A phenylalanine on a helix, lying between aliphatic side chains and a lysine, is the most distinctive residue of this site on a 3-hydroxyacyl-CoA dehydrogenase family protein from Eubacteriales. The binder is a nanobody. Nothing here is measured: structures and effects on binding alike are computed.

Target sequence: MQKIVVIGGGTMGLDIAQVFAKKSFDVVVRDIKDELIQASRARLVKGLDKLVAKGKMDEAKKADILAHITFTTDLQEAADADLVIEAATENPTIKKGIFTDL

Starting nanobody: QVQLQESGGGLVQPGGSLRLSCAASGFTDEVTHMYWVRQAPEKGLEWVSTILVYNDKKYYKDSVKGRFTVSRDNAKNTLYLQMNSLKPEDAAQYYCARMALDEKRYRPSQYRGQGTQVTVSS

A model of the two together, with the target as the first chain:
């Protein structure tokens, strides 16, 4: 299972989510309120629409990216994640994942 | 053999500057973003700054905005952190971290170097 959870749908969180979704990873963006989730999704769609309008992306790629990103308020979605990235505040931390020390 | 090698740490007076470097070598996976975290004695890891490789967007912890600048030299696979106006609370071991897509296993991979020490004292 290659599930990535991003905590926080702010600008950094959405940018990170898109990087992984573009490579066909399933990404869950979680925030604390439905209103925040709806705003985050709207912001993502608006950004992708701009790229399509500029000819930098087609509708098929936009749809593919959106299909890989799920927005939720349910923190239990992080329970089986392969990687959890906390991007909600000025103190983002990596909560779950494997660092390979070099 | 993959490597993340931090350098540029040292002892500096309050108000001084340091430039940290992190040289990445041996990686064959596709980097997505790189970032700096730091750890003071008996404290947890604290995020400092991130740069997205895809679009060169930069993010900073609020307490370092205006003082620290993250950048990357794609040709040399080197991440930098320019630290100005250093404060005693900035003293920590600074680690470079690299997130990437491991195409052989089709999964994300994350590496952290061994760090470089920044000491701020009068």
């Amino acid at each position: 299972m290659q599930k990535i959870v991003v905590i926080g749908g702010g600008t950094m969180g959405l940018d990170i989510a898109q990087v992984f979704a573009k490579k066909s990873f399933d990404v869950v963006v979680r925030d604390i309120k439905d209103e925040l989730i709806q705003a985050s999704r709207a912001r993502l769609v608006k950004g992708l629409d701009k790229l399509v309008a500029k000819g930098k992306m087609d509708e098929a790629k936009k749809a593919d990216i959106l299909a890989h990103i799920t927005f939720t308020t349910d923190l239990q979605e992080a329970a089986d994640a392969d990687l959890v990235i906390e991007a909600a505040t000025e103190n983002p931390t990596i909560k779950k994942g494997i660092f390979t020390d070099l | 053999q993959v490597q993340l090698q931090e350098s540029g740490g040292g002892l500096v007076q309050p108000g001084g500057s340091l430039r940290l470097s992190c040289a990445a070598s041996g990686f064959t996976d596709e980097v997505t973003h790189m970032y700096w975290v730091r750890q003071a004695p008996e404290k947890g890891l604290e995020w400092v700054s991130t740069i997205l490789v895809y679009n060169d967007k930069k993010y900073y912890k609020d307490s370092v905005k205006g003082r620290f600048t993250v950048s990357r030299d794609n040709a040399k696979n080197t991440l930098y952190l320019q630290m100005n106006s250093l404060k005693p609370e900035d003293a920590a071991q600074y680690y470079c971290a690299r997130m990437a897509l491991d195409e052989k296993r089709y999964r994300p991979s994350q590496y952290r170097g061994q760090g470089t020490q920044v000491t701020v004292s009068s």

Numbering runs sequentially along each chain, not by an antibody scheme. That phenylalanine is target Phe20, which shares its helix with Met12, Asp15, Val19 and Lys23, while Ile4 and Leu83 lie on strands and Phe25 and Phe99 in loops. Each step mutates the current lead, initially the starting nanobody.

## Step 1: CDR1 rings

H33Y+Y35H ranks worse than the start. Binder His33 originally rests on target Phe20, and binder Tyr35 on target Ile94. With the rings exchanged, the nanobody cannot be placed reliably, so its new contacts are unknown.

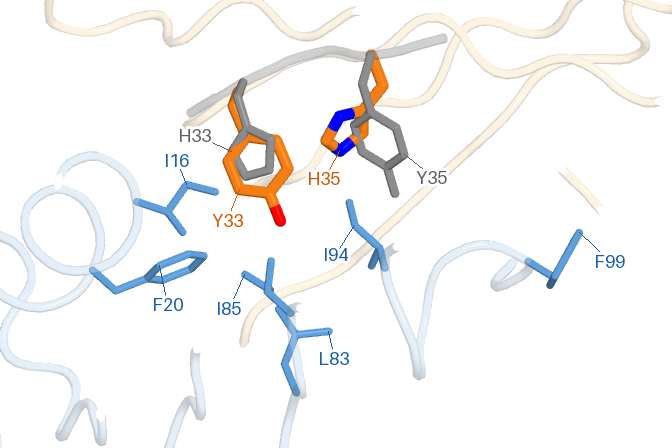
H33Y+Y35H near target Phe20 and Ile94, with old side chains gray, new ones orange and target residues blue. Throughout, dashed lines are the polar contacts of just the one model drawn; the text counts only contacts that most of the models share.

## Step 2: Position 105

R105H leaves the ranking essentially unchanged and is not kept. In CDR3, Arg105 has no stable partner, and histidine only grazes target Gln2. Binder Glu103 gains a salt bridge to target Lys23, without evident benefit.

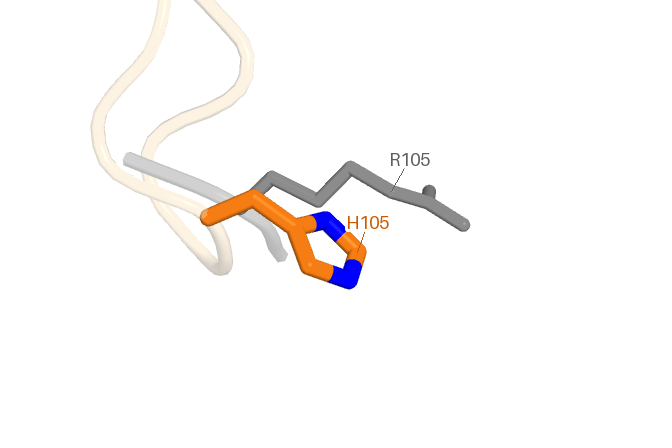
R105H, with no target residue near enough to draw.

## Step 3: Positions 30, 99 and 107

E30I+M99A+R107F is expected to hurt. Isoleucine cannot keep Glu30's salt bridge to target Lys23, alanine lacks Met99's reach toward target Phe20 and Leu83, and phenylalanine replaces an arginine lying against target Gln2. Any of these could matter, but no dependable pose emerges to distinguish them.

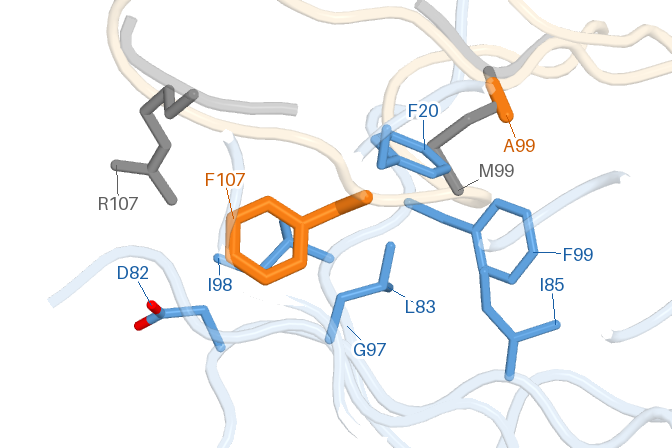
R107F+M99A laid onto the earlier pose, near target Phe20, Asp82 and Leu83.

## Step 4: Positions 30 and 59

E30D+Y59L is computed to be unfavorable. In CDR2, Tyr59 covers target Thr11 and Met12 and hydrogen bonds to Asp15, a bond leucine's side chain cannot make. Aspartate shortens the acid facing target Lys23. Both polar links may suffer, though the variant's placement is uncertain.

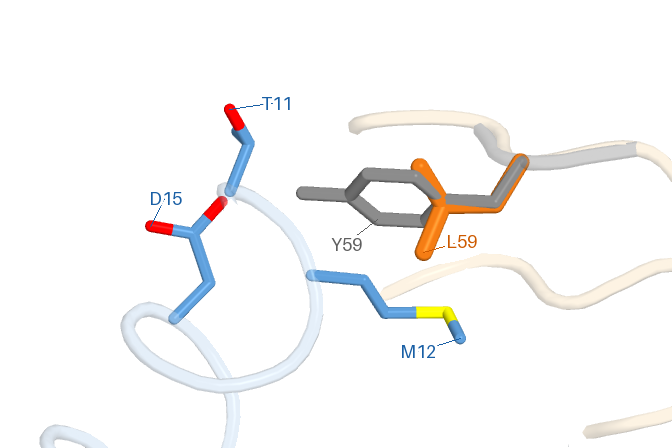
Y59L superimposed on the earlier pose, beside target Thr11, Met12 and Asp15.

## Step 5: Position 106

Y106R ranks better and becomes the current lead. Tyr106 in CDR3 hydrogen bonds to the backbone of target Lys23. Arginine keeps that bond, reaches the backbone of target Ser24, lies against Phe25 and bonds to Gln2 through its own backbone. Its long chain, tipped with hydrogen bond donors, plausibly suits the loop's carbonyls. Elsewhere, binder Glu103 pairs with target Lys23, while binder Pro108 leaves target Phe25.

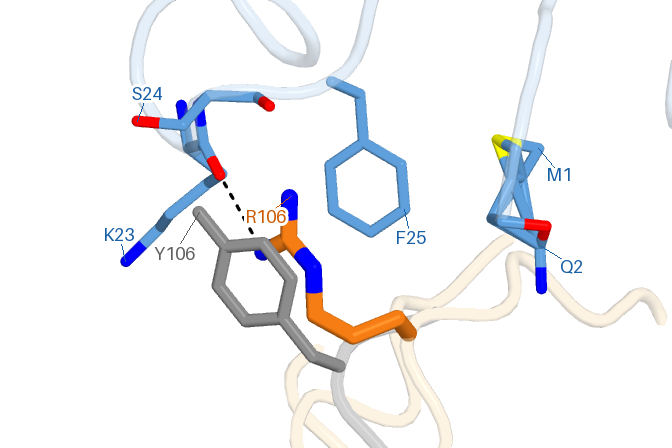
Y106R with target Gln2, Lys23, Ser24 and Phe25.

## Step 6: Across the CDRs

With T32L+Y54E+Q110N the modelled interface improves greatly, and all three mutations are carried forward. Leu32 extends threonine's contact with target Val19 to Phe20. Glu54 trades tyrosine's Val19 packing and hydrogen bond to target Lys22 for a salt bridge with that lysine. Asn110 keeps the backbone bonds to target Ile98 and Thr100 but gives up Ile94. Better burial of Phe20 and charge pairing may both contribute, though no mutation is tested alone.

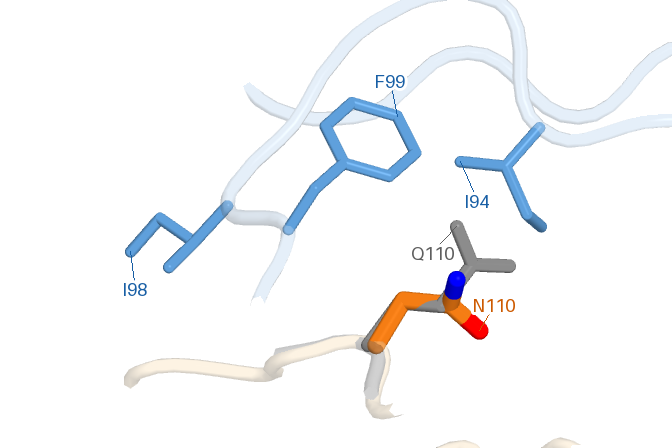
Q110N with target Ile94, Ile98 and Phe99.

## Step 7: Positions 27, 99 and 111

F27E+M99Y+Y111Q is expected to be a weaker binder. Tyr111 lies against target Thr100 and Leu102, whereas glutamine finds no lasting partner, and Glu27 loses a marginal touch on Leu102. Tyr99 keeps target Leu83 and exchanges Ile94 for Ile85. Lost aromatic cover on the target's C-terminal stretch is one possible cost.

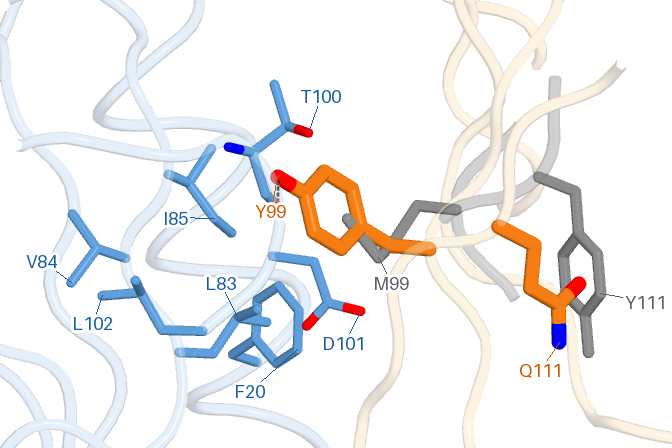
M99Y+Y111Q near target Leu83, Ile85, Thr100 and Leu102.

## Step 8: Positions 59 and 110

Y59S+N110F ranks far worse. Ser59 still hydrogen bonds to target Asp15 but lacks the ring's packing against Thr11, Met12 and Asp15. Phe110 meets target Ile85 instead of Phe99, the backbone bonds to Ile98 and Thr100 disappear, and the nanobody shifts. The polar link to Asp15 seems insufficient to hold the earlier arrangement.

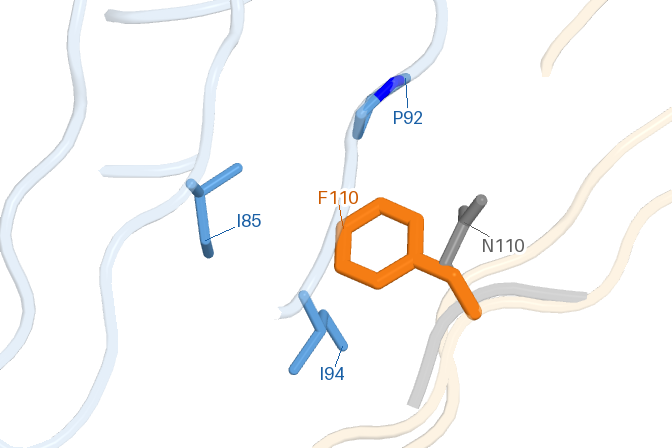
N110F with the old binder laid onto the new pose, near target Ile85, Pro92 and Ile94.

## Step 9: CDR3 hydrophobics

The modelled interface deteriorates sharply with L101F+N110V+Y111W. Phe101 retains leucine's target partners, Lys23 and Phe25, and Trp111 retains tyrosine's, Thr100 and Leu102. Val110 gains target Ile94 but loses the backbone bond to Ile98, and binder Arg106 leaves target Phe25. These modest changes do not fully explain so large a drop.

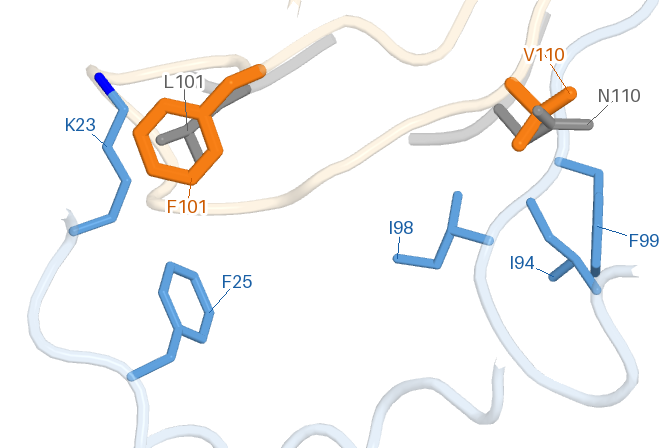
N110V+L101F among target Lys23, Phe25, Ile94, Ile98 and Phe99.

## Step 10: Positions 34, 56 and 108

M34E+D56G+P108L is computed to be favorable, and the set joins the current lead. Leu108 keeps proline's contacts with target Phe20, Phe25 and Leu83, adds Ile4 and makes a backbone hydrogen bond to Gln2. Leucine offers more reach and a free backbone NH, which may suit this hydrophobic patch. Binder positions 34 and 56 have no steady target partner before or after, but could act indirectly.

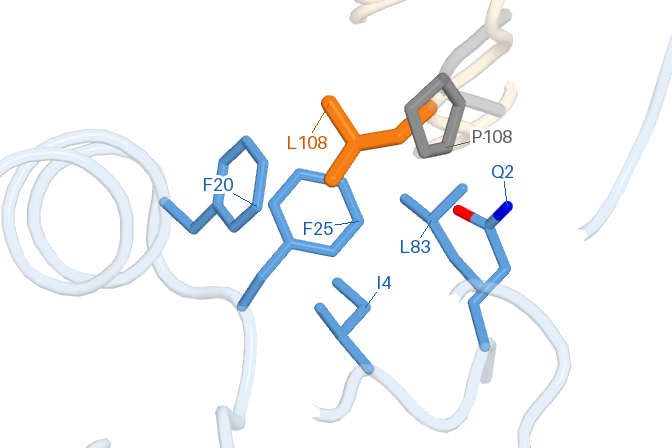
P108L with target Gln2, Ile4, Phe20, Phe25 and Leu83.

## Step 11: Positions 33 and 54

H33F+E54R is expected to be a stronger binder and takes over as the current lead. His33 sits against target Ile16 and Phe20, and phenylalanine also reaches Phe99. Arg54 forfeits the salt bridge to target Lys22, while binder Leu52 gains target Val19. A nonpolar ring probably suits this cluster, and the salt bridge appears dispensable, although the two effects are not separated.

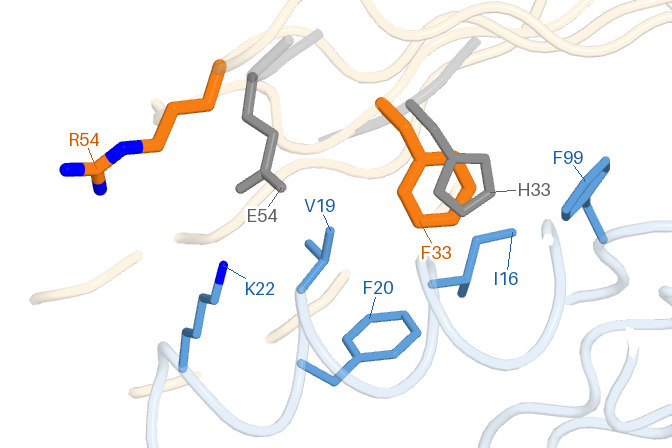
H33F+E54R with target Ile16, Phe20, Lys22 and Phe99.

## Step 12: Position 107

R107H makes no clear difference to the ranking, so arginine stays. Histidine settles against target Gln2, which arginine only brushes. Closer contact with this polar residue seems to be worth little.

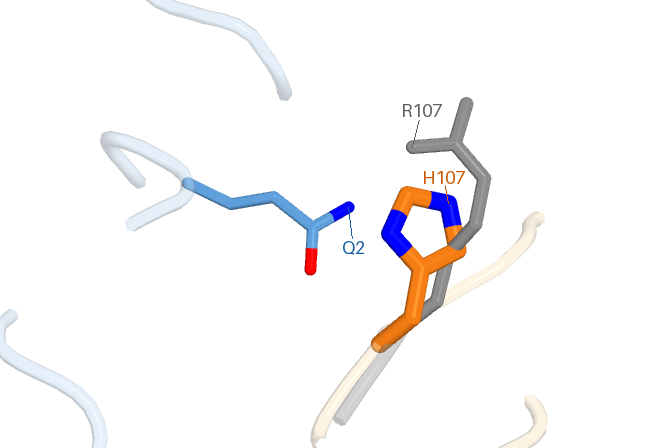
R107H beside target Gln2.

## Step 13: Positions 108 and 110

L108W+N110Y is expected to hurt badly. Trp108 keeps leucine's hydrophobic partners and spreads onto target Gln2 and Asp82, but loses the backbone bond to Gln2. Asn110, which in the current lead rests against target Asp101, gives way to a tyrosine with no stable contact. Either ring may be too bulky for its place.

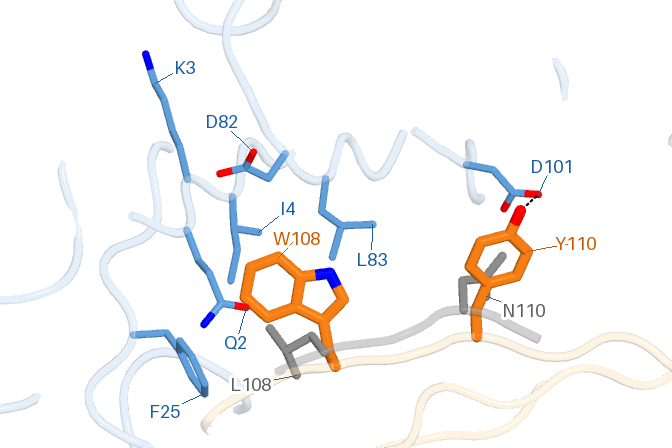
L108W+N110Y near target Gln2, Ile4, Phe25, Asp82 and Asp101.

## Step 14: Positions 33, 106 and 110

F33W+R106K+N110D is computed to be strongly unfavorable. Trp33 holds target Ile16 and Phe20 but exchanges Phe99 for Ile85. Lys106 stays on target Phe25 without arginine's bond to the Lys23 backbone. Asp110 regains backbone bonds to target Ile98 and Thr100, yet may bring unwelcome charge near Asp101. Binder Leu32, Leu52 and Met99 also lose contacts along the target helix, suggesting a wider disturbance.

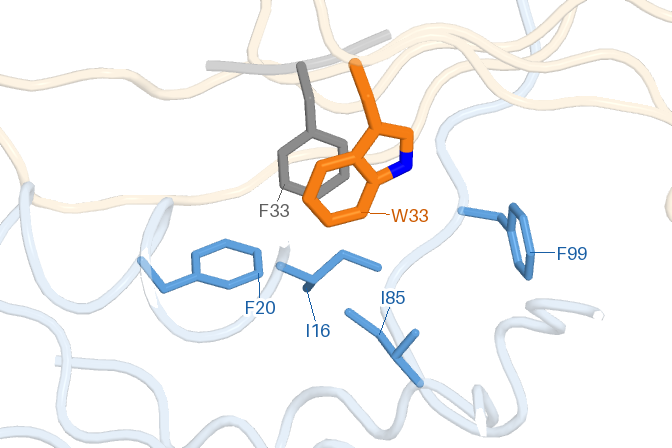
F33W with target Ile16, Phe20, Ile85 and Phe99.

## Step 15: Position 32

On its own, L32Y ranks far worse. Tyrosine touches the same target residues as leucine: Val19, Phe20 and Lys23. The losses appear elsewhere, as binder Leu52, Leu101 and Arg106 come off target Val19, Lys23 and Phe25, respectively. The larger, rigid ring probably props the neighbouring loops away from the surface.

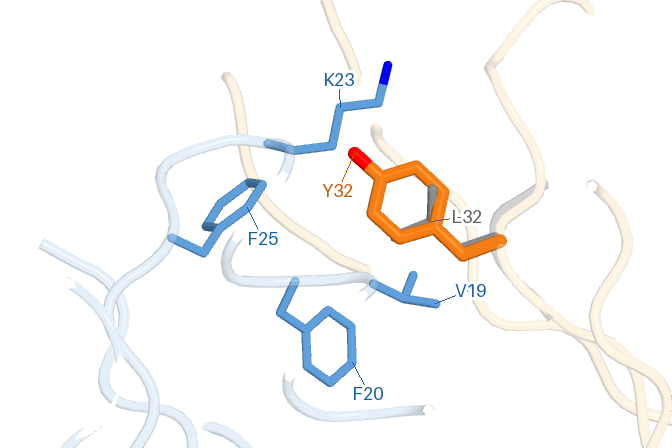
L32Y with target Val19, Phe20, Lys23 and Phe25.

## Step 16: Positions 32, 35 and 99

L32V+Y35M+M99F is expected to be a much weaker binder. The shorter Val32 no longer reaches target Lys23. Met35 gives up tyrosine's contact with target Phe99, and the new phenylalanine at binder position 99 leaves target Phe20 and Leu83; both meet target Ile94 instead. All three replacements are hydrophobic, so shape is the likelier problem.

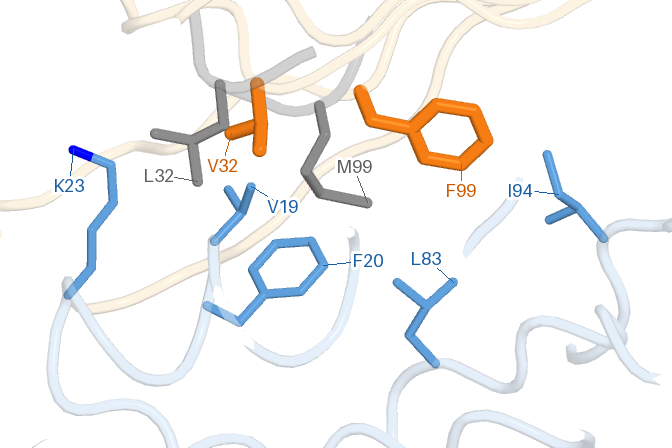
L32V+M99F near target Val19, Phe20, Lys23, Leu83 and Ile94.

## Step 17: Positions 59, 99 and 108

Y59V+M99N+L108Y ranks far below the current lead. Valine removes the ring and hydroxyl that engage target Thr11, Met12 and Asp15. Asparagine puts an amide where methionine meets target Phe20 and Leu83, and tyrosine enlarges the residue facing target Ile4 and Phe25. The modelled pose is too uncertain to show which matters.

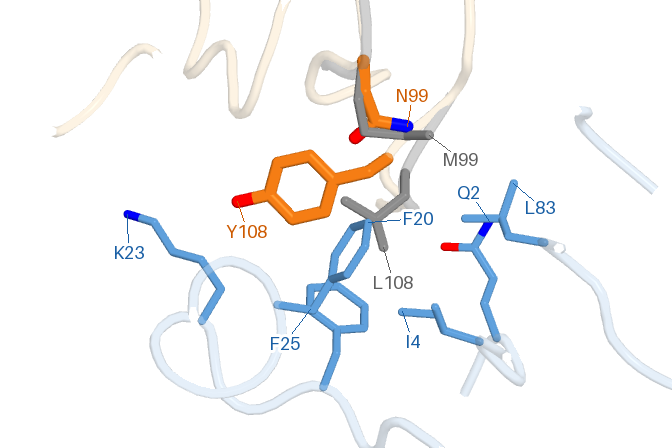
L108Y+M99N overlaid on the earlier pose, near target Ile4, Phe20, Phe25 and Leu83.

## Step 18: CDR1 charges

With F33R+Y35E the modelled interface deteriorates severely. Phe33's packing against target Ile16, Phe20 and Phe99 gives way to an arginine that merely skims Ile85 and Ile94. Glu35 hardly reaches target Phe99, where tyrosine lay. Charged groups are costly to strip of water, and this nonpolar surface probably offers little in return.

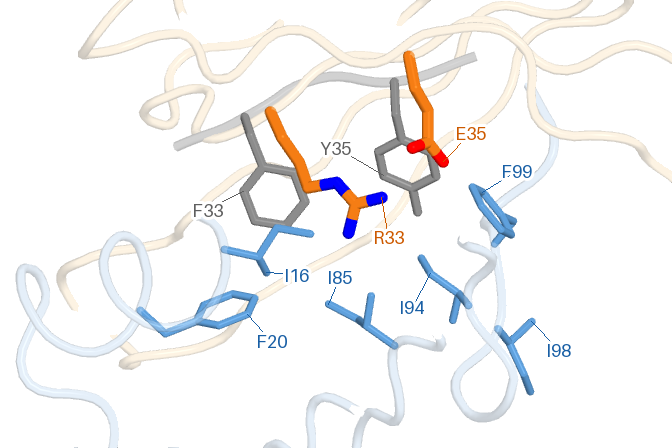
F33R+Y35E near target Ile16, Phe20, Ile85, Ile94 and Phe99.

## The lead and the target's preferences

The best design overall is the step 11 variant, T32L+H33F+M34E+Y54R+D56G+Y106R+P108L+Q110N relative to the start. It ranks far better than the starting nanobody, and its interface is predicted with confidence.

Final sequence: QVQLQESGGGLVQPGGSLRLSCAASGFTDEVLFEYWVRQAPEKGLEWVSTILVRNGKKYYKDSVKGRFTVSRDNAKNTLYLQMNSLKPEDAAQYYCARMALDEKRRRLSNYRGQGTQVTVSS

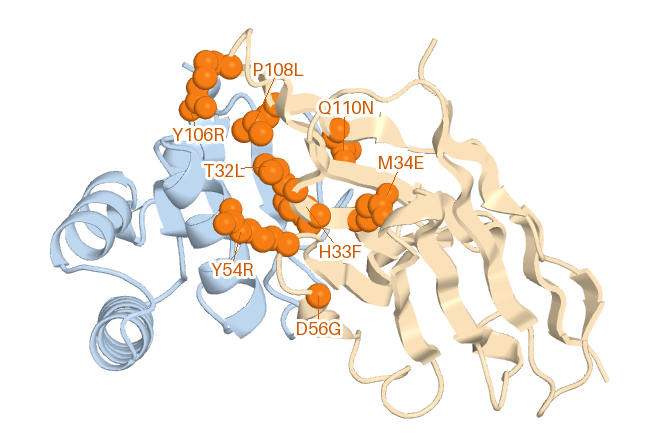
The whole final complex, with the target pale blue, the binder pale orange and side chains that differ from the start as orange spheres.

The predictions favor closely fitted hydrophobic cover around target Phe20, supplied by binder Leu32, Phe33, Met99 and Leu108. Binder Phe33 and Tyr35 extend that cover to target Phe99, binder Trp47 and Thr50 meet target Met12, and binder Leu101 lies along target Lys23 and Phe25.

Around this core, the favored design pairs binder Tyr59 and Lys57 with target Asp15, binder Glu30 with target Lys23, and binder Arg106 with that lysine's backbone. Asparagine is the preferred choice at binder position 110, although every alternative comes with other mutations. Histidine at 105 or 107 changes little, and a salt bridge to target Lys22 appears optional.

The predictions argue most directly against tyrosine at binder position 32. On the evidence of combined mutations, they also disfavor charges at 33 and 35, large rings at 108 and 110, and replacing Tyr59 or Met99. Across the core, they favor a side chain that fits over one that is simply larger or more hydrophobic.